The binder covers a mixed surface of helices, exposed loops and the edge of a strand on a MarR-family DNA-binding transcriptional regulator from Gammaproteobacteria. It is a helical minibinder of 92 residues. All structures and outcomes here are computed predictions, plausible but not verified by experiment.

Target sequence: MNDELFNLIERLANLLRQETRLEGLSLGLQPIQQEALYYLSTCNRYSDTTLAVTEFLGLTKGTVSQSLKVLENKSLIIRQKDEKDKRITHLKVTNSGQAFLAKTCPPQKFSSAVKNLSTHEQDETKDLLYKLLNNYQEVTGRTAFGVCKNCKFNQNTPEGIRCGLTFETLSLDDVKLICKEYST

Starting binder: GLYEEVDSRIEEILSEEDLDDYLKKYKRLGEEEYKKRAKKYLMDNLEDMGDDLVWEYYEDPSLSEEEQYEKYDEAFEELIKRFEEAIDEYLQ

Predicted structure:
């Protein structure tokens, strides 16, 4: 039972990685550059710095720095000073970066496969995968780069969702993003 | 040189008037958590500055890509030591 679930997830992940890399290379990015761009499109506003990208990818600082400069030179990301704290520089994905990702994430063949599922089947699959992801993160005790919705600092209040670490309001879109400060 | 400029920029950043006020938000988490998160915040600022300076001083088109990465990594390691020392001093 558990072996089948593990094997299915691994086979899907390998197929997705292969297709994503092939599409990205054909559009002019190295795999590491694609990974950095994808991370920056899925992380929250607390997690979009050069240090956070380096920690997430687990590569050398020189490699990450070079990759980010390539993305910036291709206008796929921009550097933007934080509005409230000019010491923080954010790496923001541009419209061109989003367009690149729209072509490569998800791969076109994956999108075609998903279209054969009903909307209900797609929603059920997402719900089950979120449950599995949350349970796995909890069991491993992993504290970094998790989905904000599952973080111990994610607080439901009468006024809405708030981060207990930053004391800032979180939108329904924000809680789906990856956070470097994720804790359980 | 690079390290002289880095030391000057560290001093400038850590001397900003509103820095302590900004870091106050972490103090509500307790002493241990405050130092951990304040250190990560300060490292992020200093490393971003250091990345720009290492590029400025060490970009050398005559070097192979591998040689250039090695020089960047060596410089970053030295900068990290300077950042950590300065931050530890600041947070004492």
């Amino acid at each position: 039972m558990n072996d089948e679930l593990f094997n299915l997830i691994e086979r899907l992940a390998n197929l997705l990685r292969q297709e994503t890399r092939l599409e990205g290379l054909s559009l002019g990015l190295q795999p590491i550059q694609q990974e950095a761009l994808y991370y920056l499109s899925t992380c929250n506003r607390y997690s979009d710095t050069t240090l956070a990208v380096t920690e997430f990818l687990g590569l050398t600082k020189g490699t990450v720095s070079q990759s980010l400069k390539v993305l910036e030179n291709k206008s796929l990301i921009i550097r933007q000073k934080d509005e409230k704290d000019k010491r923080i520089t954010h790496l923001k994905v541009t419209n061109s970066g989003q367009a690149f990702l729209a072509k490569t994430c998800p791969p076109q063949k994956f999108s075609s496969a998903v279209k054969n599922l009903s909307t209900h089947e797609q929603d059920e699959t997402k719900d089950l995968l979120y449950k599995l992801l949350n349970n796995y993160q909890e069991v491993t005790g992993r504290t970094a780069f998790g989905v904000c919705k599952n973080c111990k600092f994610n607080q439901n209040t009468p006024e809405g969702i708030r981060c207990g670490l930053t004391f800032e309001t979180l939108s329904l879109d924000d809680v789906k993003l990856i956070c470097k400060e994720y804790s359980t | 040189g690079l390290y002289e400029e880095v030391d000057s920029r560290i001093e400038e950043i850590l001397s900003e008037e509103d820095l302590d006020d900004y870091l106050k938000k972490y103090k509500r988490l307790g002493e241990e958590e405050y130092k951990k998160r304040a250190k990560k915040y300060l490292m992020d600022n200093l490393e971003d500055m250091g990345d720009d300076l290492v590029w400025e001083y060490y970009e050398d088109p005559s070097l192979s890509e591998e040689e250039q990465y090695e020089k960047y990594d060596e410089a970053f390691e030295e900068l990290i030591k300077r950042f950590e020392e300065a931050i530890d001093e600041y947070l004492q």

Each trial makes one mutation in the binder and is compared with the baseline, the best design up to that point.

## Trial 1: p.Asn45Asp

Asn45, in the binder's third helix, rests against Arg87 in a target loop. Predicted affinity with p.Asn45Asp is about that of the baseline, so Asn45 stays. The aspartate lies against Arg87 too, but forms no salt bridge, which may be why the added charge brings nothing.

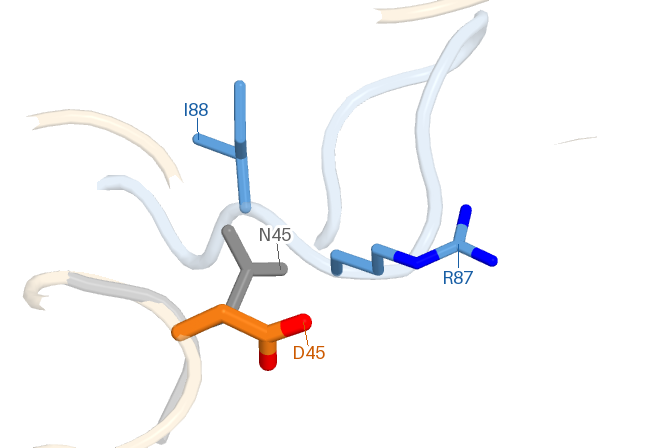
The p.Asn45Asp site with target Arg87 and Ile88, showing the old side chain in gray, the new one in orange and target residues in blue. Here and below, any dashes link polar atoms that lie close in one sampled model; the text counts only contacts that most of the models share.

## Trial 2: p.Leu19Glu

Leu19 contacts the same target arginine from the binder's second helix. According to the prediction, p.Leu19Glu binds worse than the baseline, and it is dropped. The variant cannot be placed reliably on the target. Glutamate could in principle pair with arginine, but leucine's nonpolar surface is probably more useful here.

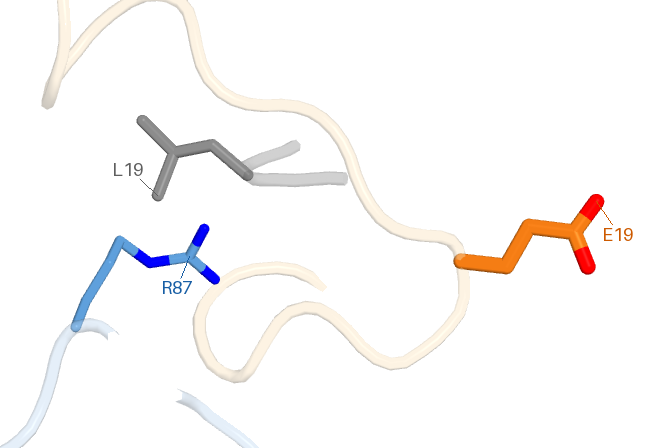
The p.Leu19Glu variant laid onto the baseline's pose, beside target Arg87.

## Trial 3: p.Asn45Glu

Binder Asn45, lying against target Arg87, now becomes a longer, acidic residue. In the model, p.Asn45Glu engages the target about as strongly as the baseline and is not kept. Glu45 adds a salt bridge to Arg87, binder Tyr22 reaches Arg87 and the target's Lys84 backbone, and binder Asp44 pairs with target Lys180. Binder Tyr41, however, loses its hydrogen bond to Arg87, so gains and losses may cancel.

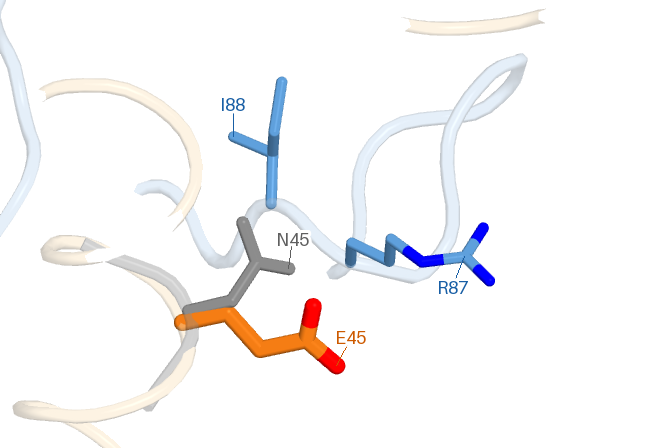
The p.Asn45Glu site with target Arg87 and Ile88.

## Trial 4: p.Asp48Thr

Asp48, in the binder's third helix, hydrogen-bonds to Thr89 on a target strand. The p.Asp48Thr variant is predicted to be about as effective a binder as the baseline, which stands. Threonine only grazes Thr89, while binder Asp51 pairs with target Arg79 and binder Tyr72 meets target Ser65. Either the hydrogen bond matters little or these contacts make up for it.

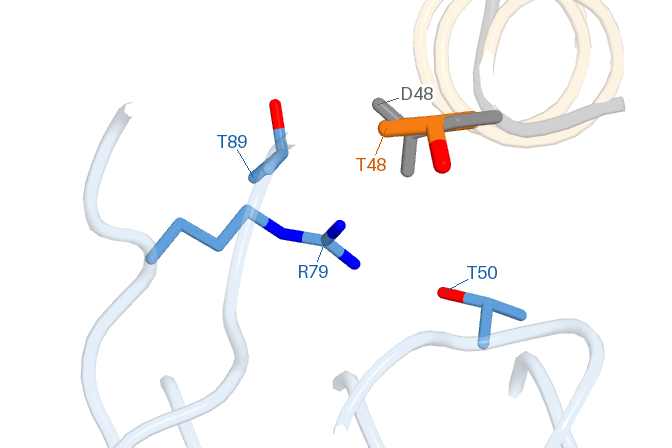
The p.Asp48Thr site with target Thr50, Arg79 and Thr89.

## Trial 5: p.Asp18Tyr

Asp18, in the binder's second helix, forms a salt bridge with target Arg87. Computed affinity declines from the baseline with p.Asp18Tyr, so the aspartate stays. No dependable binding geometry emerges, but replacing the arginine's charge partner with a bulky neutral ring is a likely cause.

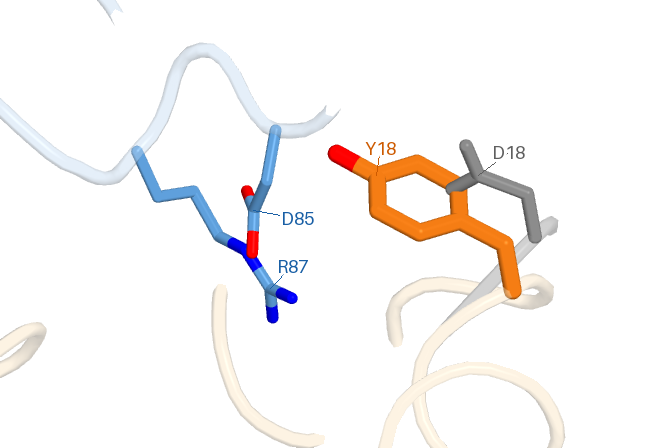
The p.Asp18Tyr site with target Asp85 and Arg87.

## Trial 6: p.Leu19Trp

Binder Leu19, which leans on target Arg87, is exchanged for a large aromatic residue. The prediction has p.Leu19Trp binding worse than the baseline, and it is set aside. Its placement on the target is uncertain. Since both glutamate and tryptophan fall short, the position seems to prefer a nonpolar side chain of moderate size.

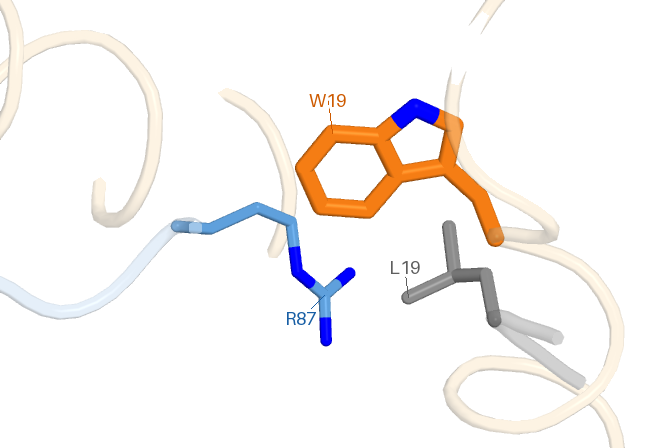
The p.Leu19Trp site with target Arg87.

## Trial 7: p.Glu47Lys

Glu47, in the binder's third helix, makes a salt bridge with Lys61 on a target helix. As modelled, p.Glu47Lys engages the target less strongly than the baseline and is discarded. The new contacts cannot be read with confidence, though a positive charge facing Lys61 would presumably be repelled.

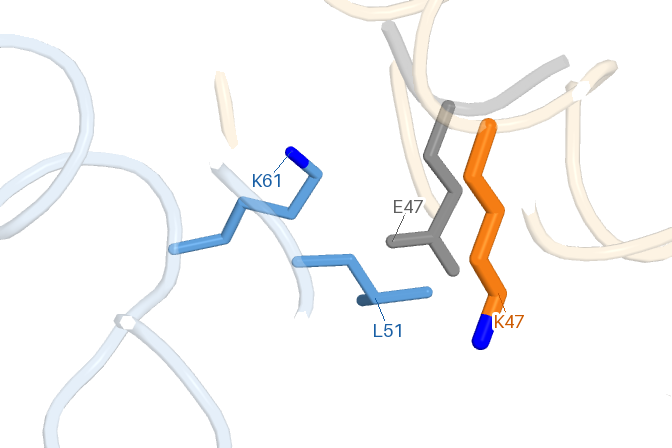
The p.Glu47Lys site with target Leu51 and Lys61.

## Trial 8: p.Phe76Tyr

Phe76, in the binder's fourth helix, lies against target Lys61. The p.Phe76Tyr variant is expected to bind about as well as the baseline, so Phe76 remains. Tyrosine preserves the contact, and binder Asp51 gains a salt bridge to Lys61. The ring probably does the work, with little help from the hydroxyl.

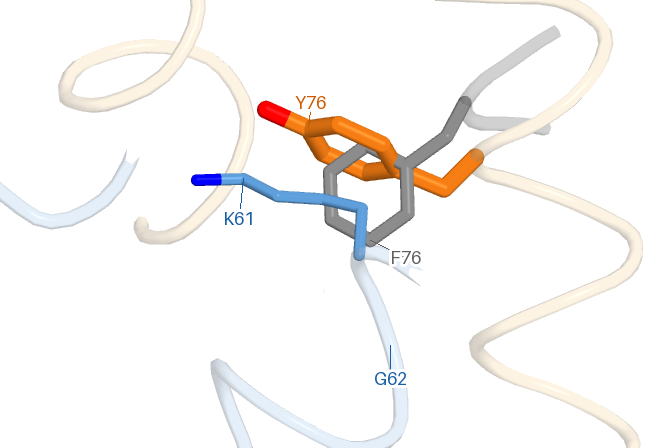
The p.Phe76Tyr site with target Lys61 and Gly62.

## Trial 9: p.Glu47Phe

Here binder Glu47 trades its salt bridge with target Lys61 for an uncharged ring. Predicted affinity with p.Glu47Phe improves greatly, and this variant becomes the baseline. Phe47 settles against target Thr50, Leu51 and Lys61. Around it, binder Met43 meets Leu51, binder Asp44 pairs with target Lys180 and binder Asp48 hydrogen-bonds to Thr50, although binder Leu29 leaves target Leu165.

The leucine, the threonine methyl and the lysine's hydrocarbon stem offer a largely nonpolar patch. Covering it with a ring is apparently worth much more than an exposed salt bridge, and neither glutamate nor lysine is well suited to that job.

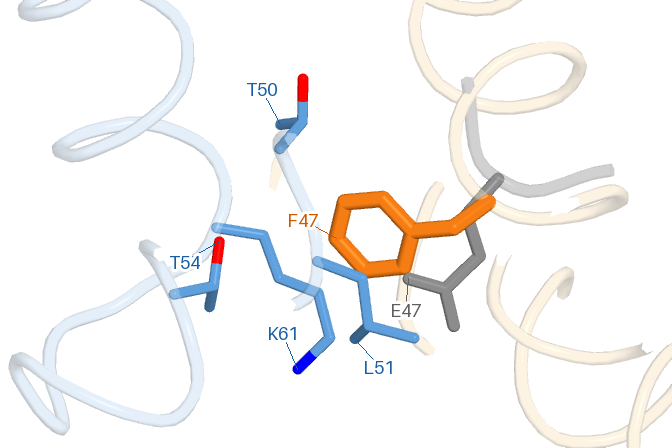
The p.Glu47Phe site with target Thr50, Leu51, Thr54 and Lys61.

## Trial 10: p.Asn45Glu alongside Phe47

Binder Asn45 still touches target Arg87, and glutamate is tried again in the new background. By the prediction, p.Asn45Glu binds much as the baseline does, and it is not carried forward. The salt bridge to Arg87 reappears, and binder Tyr22 and Tyr41 make added contact with that loop. Tyr41 again loses its hydrogen bond to Arg87, while binder Lys25 and Tyr26 let go of target Phe167 and Leu165, respectively. This looks like another even exchange.

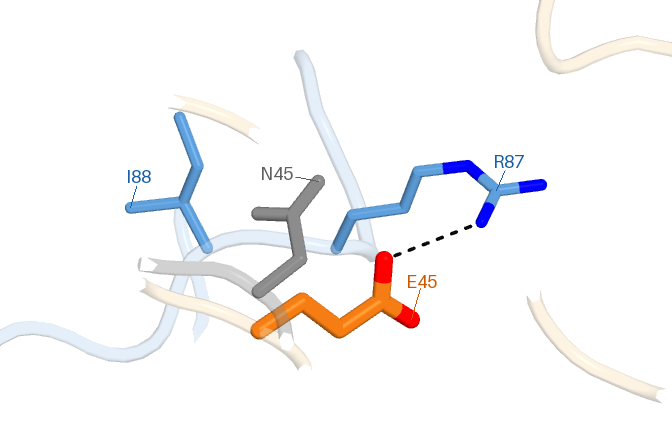
The p.Asn45Glu site in this trial, with target Arg87 and Ile88.

## Trial 11: p.Lys40Glu

Lys40, in the binder's third helix, pairs with Glu181 near the target's C-terminus. The modelled p.Lys40Glu variant holds the target less strongly than the baseline, so Lys40 is retained. Glu40 sits close to Glu181, most likely turning an attraction into a repulsion that the neighbouring target Lys180 does not offset.

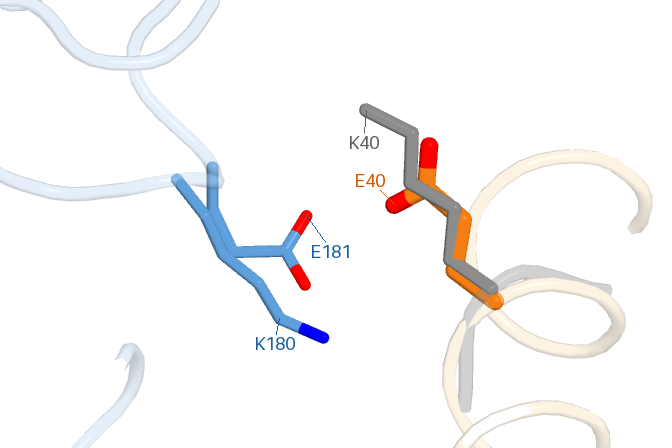
The p.Lys40Glu site with target Lys180 and Glu181.

## Trial 12: p.Asp73Leu

Asp73, in the binder's fourth helix, hydrogen-bonds to the backbone of target Gly62. The p.Asp73Leu variant is predicted to be a far weaker binder than the baseline and is rejected. The model finds no convincing way to seat it. Gly62 lies near the start of a helix, where free backbone amides welcome a carboxylate, and leucine would plausibly cover them without satisfying them.

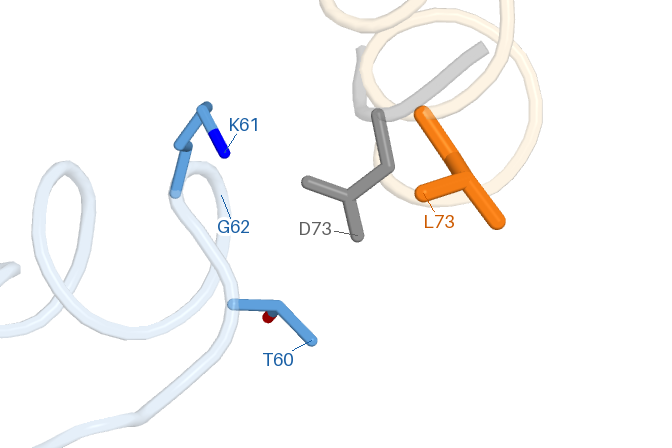
The p.Asp73Leu variant laid onto the baseline's pose, with target Thr60, Lys61 and Gly62.

## Trial 13: p.Asp44Glu

Binder Asp44 touches target Thr49 and Leu51, hydrogen-bonds to the threonine and pairs with target Lys180. Computed affinity falls below the baseline with p.Asp44Glu, and Asp44 stays. Glutamate makes all the same contacts, so they do not explain the decline. Its extra methylene may be awkward to accommodate.

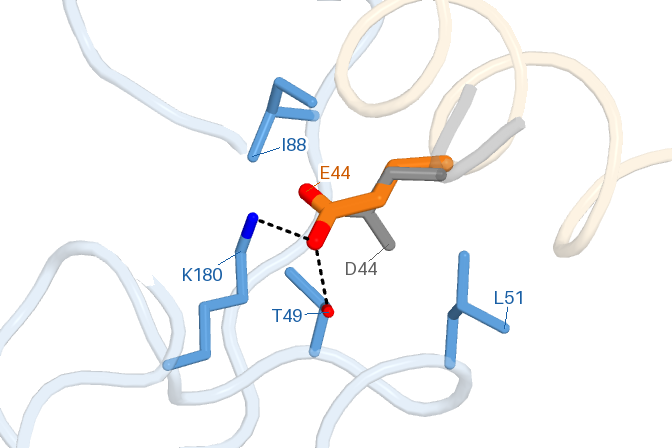
The p.Asp44Glu site with target Thr49, Leu51, Ile88 and Lys180.

## Trial 14: p.Tyr41Phe

Tyr41, in the binder's third helix, hydrogen-bonds to target Asp85 and Arg87 and rests on Ile88 in the same loop. According to the model, p.Tyr41Phe binds worse than the baseline, and it is dropped. Phe41 retains only a glancing contact with Asp85. The missing hydroxyl evidently supplies the hydrogen bonds and may also hold the ring against the loop.

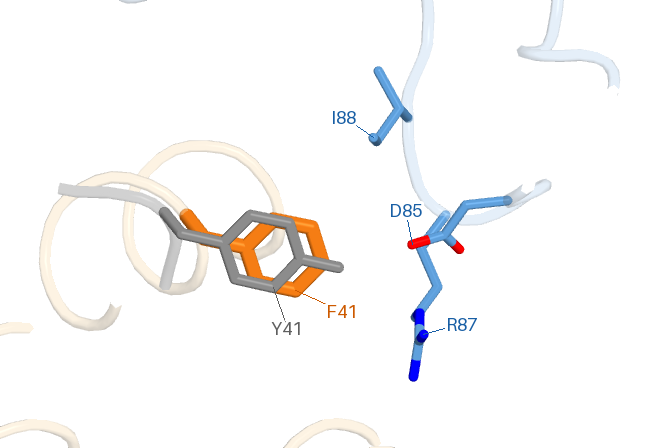
The p.Tyr41Phe site with target Asp85, Arg87 and Ile88.

## Trial 15: p.Tyr69Glu

Tyr69, in the binder's fourth helix, lies against Gln66 on a target helix. The p.Tyr69Glu variant is predicted to engage the target more strongly than the baseline and takes its place. Glu69 keeps the Gln66 contact, reaches target Gly62 and Thr63, and hydrogen-bonds to the threonine. Binder Trp55 also meets Gln66, and binder Glu59 pairs with target Lys69. A flexible hydrogen-bond acceptor probably suits this polar helix end better than a bulky ring.

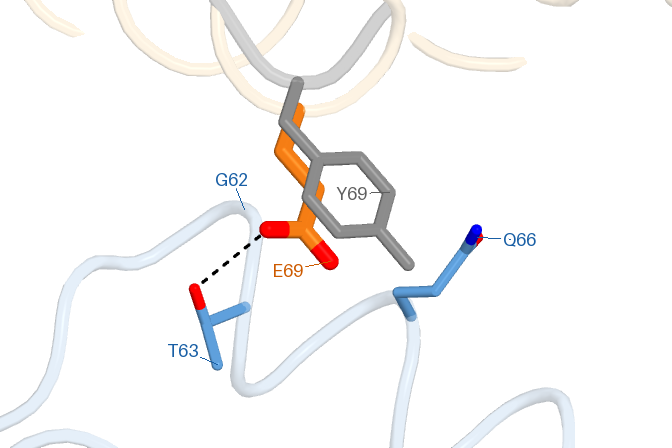
The p.Tyr69Glu site with target Gly62, Thr63 and Gln66.

## The resulting design and the target's preferences

The best design overall carries p.Glu47Phe and p.Tyr69Glu and is predicted to bind far better than the starting binder, with a confidently modelled interface.

Final binder: GLYEEVDSRIEEILSEEDLDDYLKKYKRLGEEEYKKRAKKYLMDNLFDMGDDLVWEYYEDPSLSEEEQEEKYDEAFEELIKRFEEAIDEYLQ

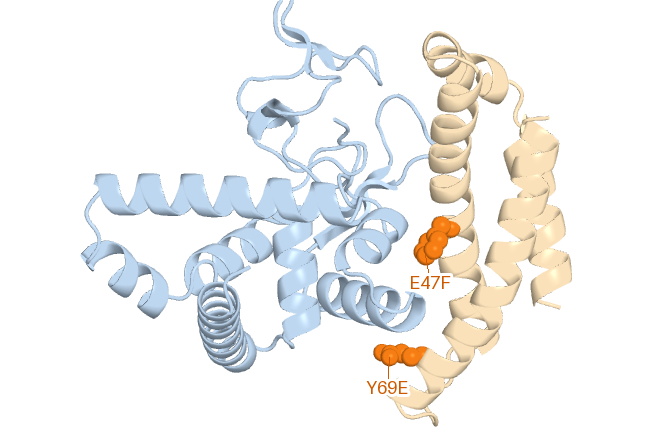
The whole final complex, with the target in pale blue, the binder in pale orange and the side chains from p.Glu47Phe and p.Tyr69Glu as orange spheres.

The predictions favor an aromatic ring at binder position 47, covering target Thr50, Leu51 and Lys61, and acidic hydrogen-bond acceptors at binder positions 69 and 73, facing the target's helix start from Thr60 to Thr63. At the target's Arg87 loop, they favor a binder with aspartate at 18, a medium-sized nonpolar residue at 19 and tyrosine, with its hydroxyl, at 41. Toward target Lys180 and Glu181, they prefer a short acid at binder position 44 and a positive charge at 40.

Binder positions 45, 48 and 76 tolerate the mutations tried without predicted gain, even when a new salt bridge appears. The changes to avoid, on this evidence, are placing like charges opposite target Lys61 or Glu181, putting an acid or a bulky ring at 19, lengthening the acid at 44, and removing the binder's polar anchoring groups at 18, 41 and especially 73.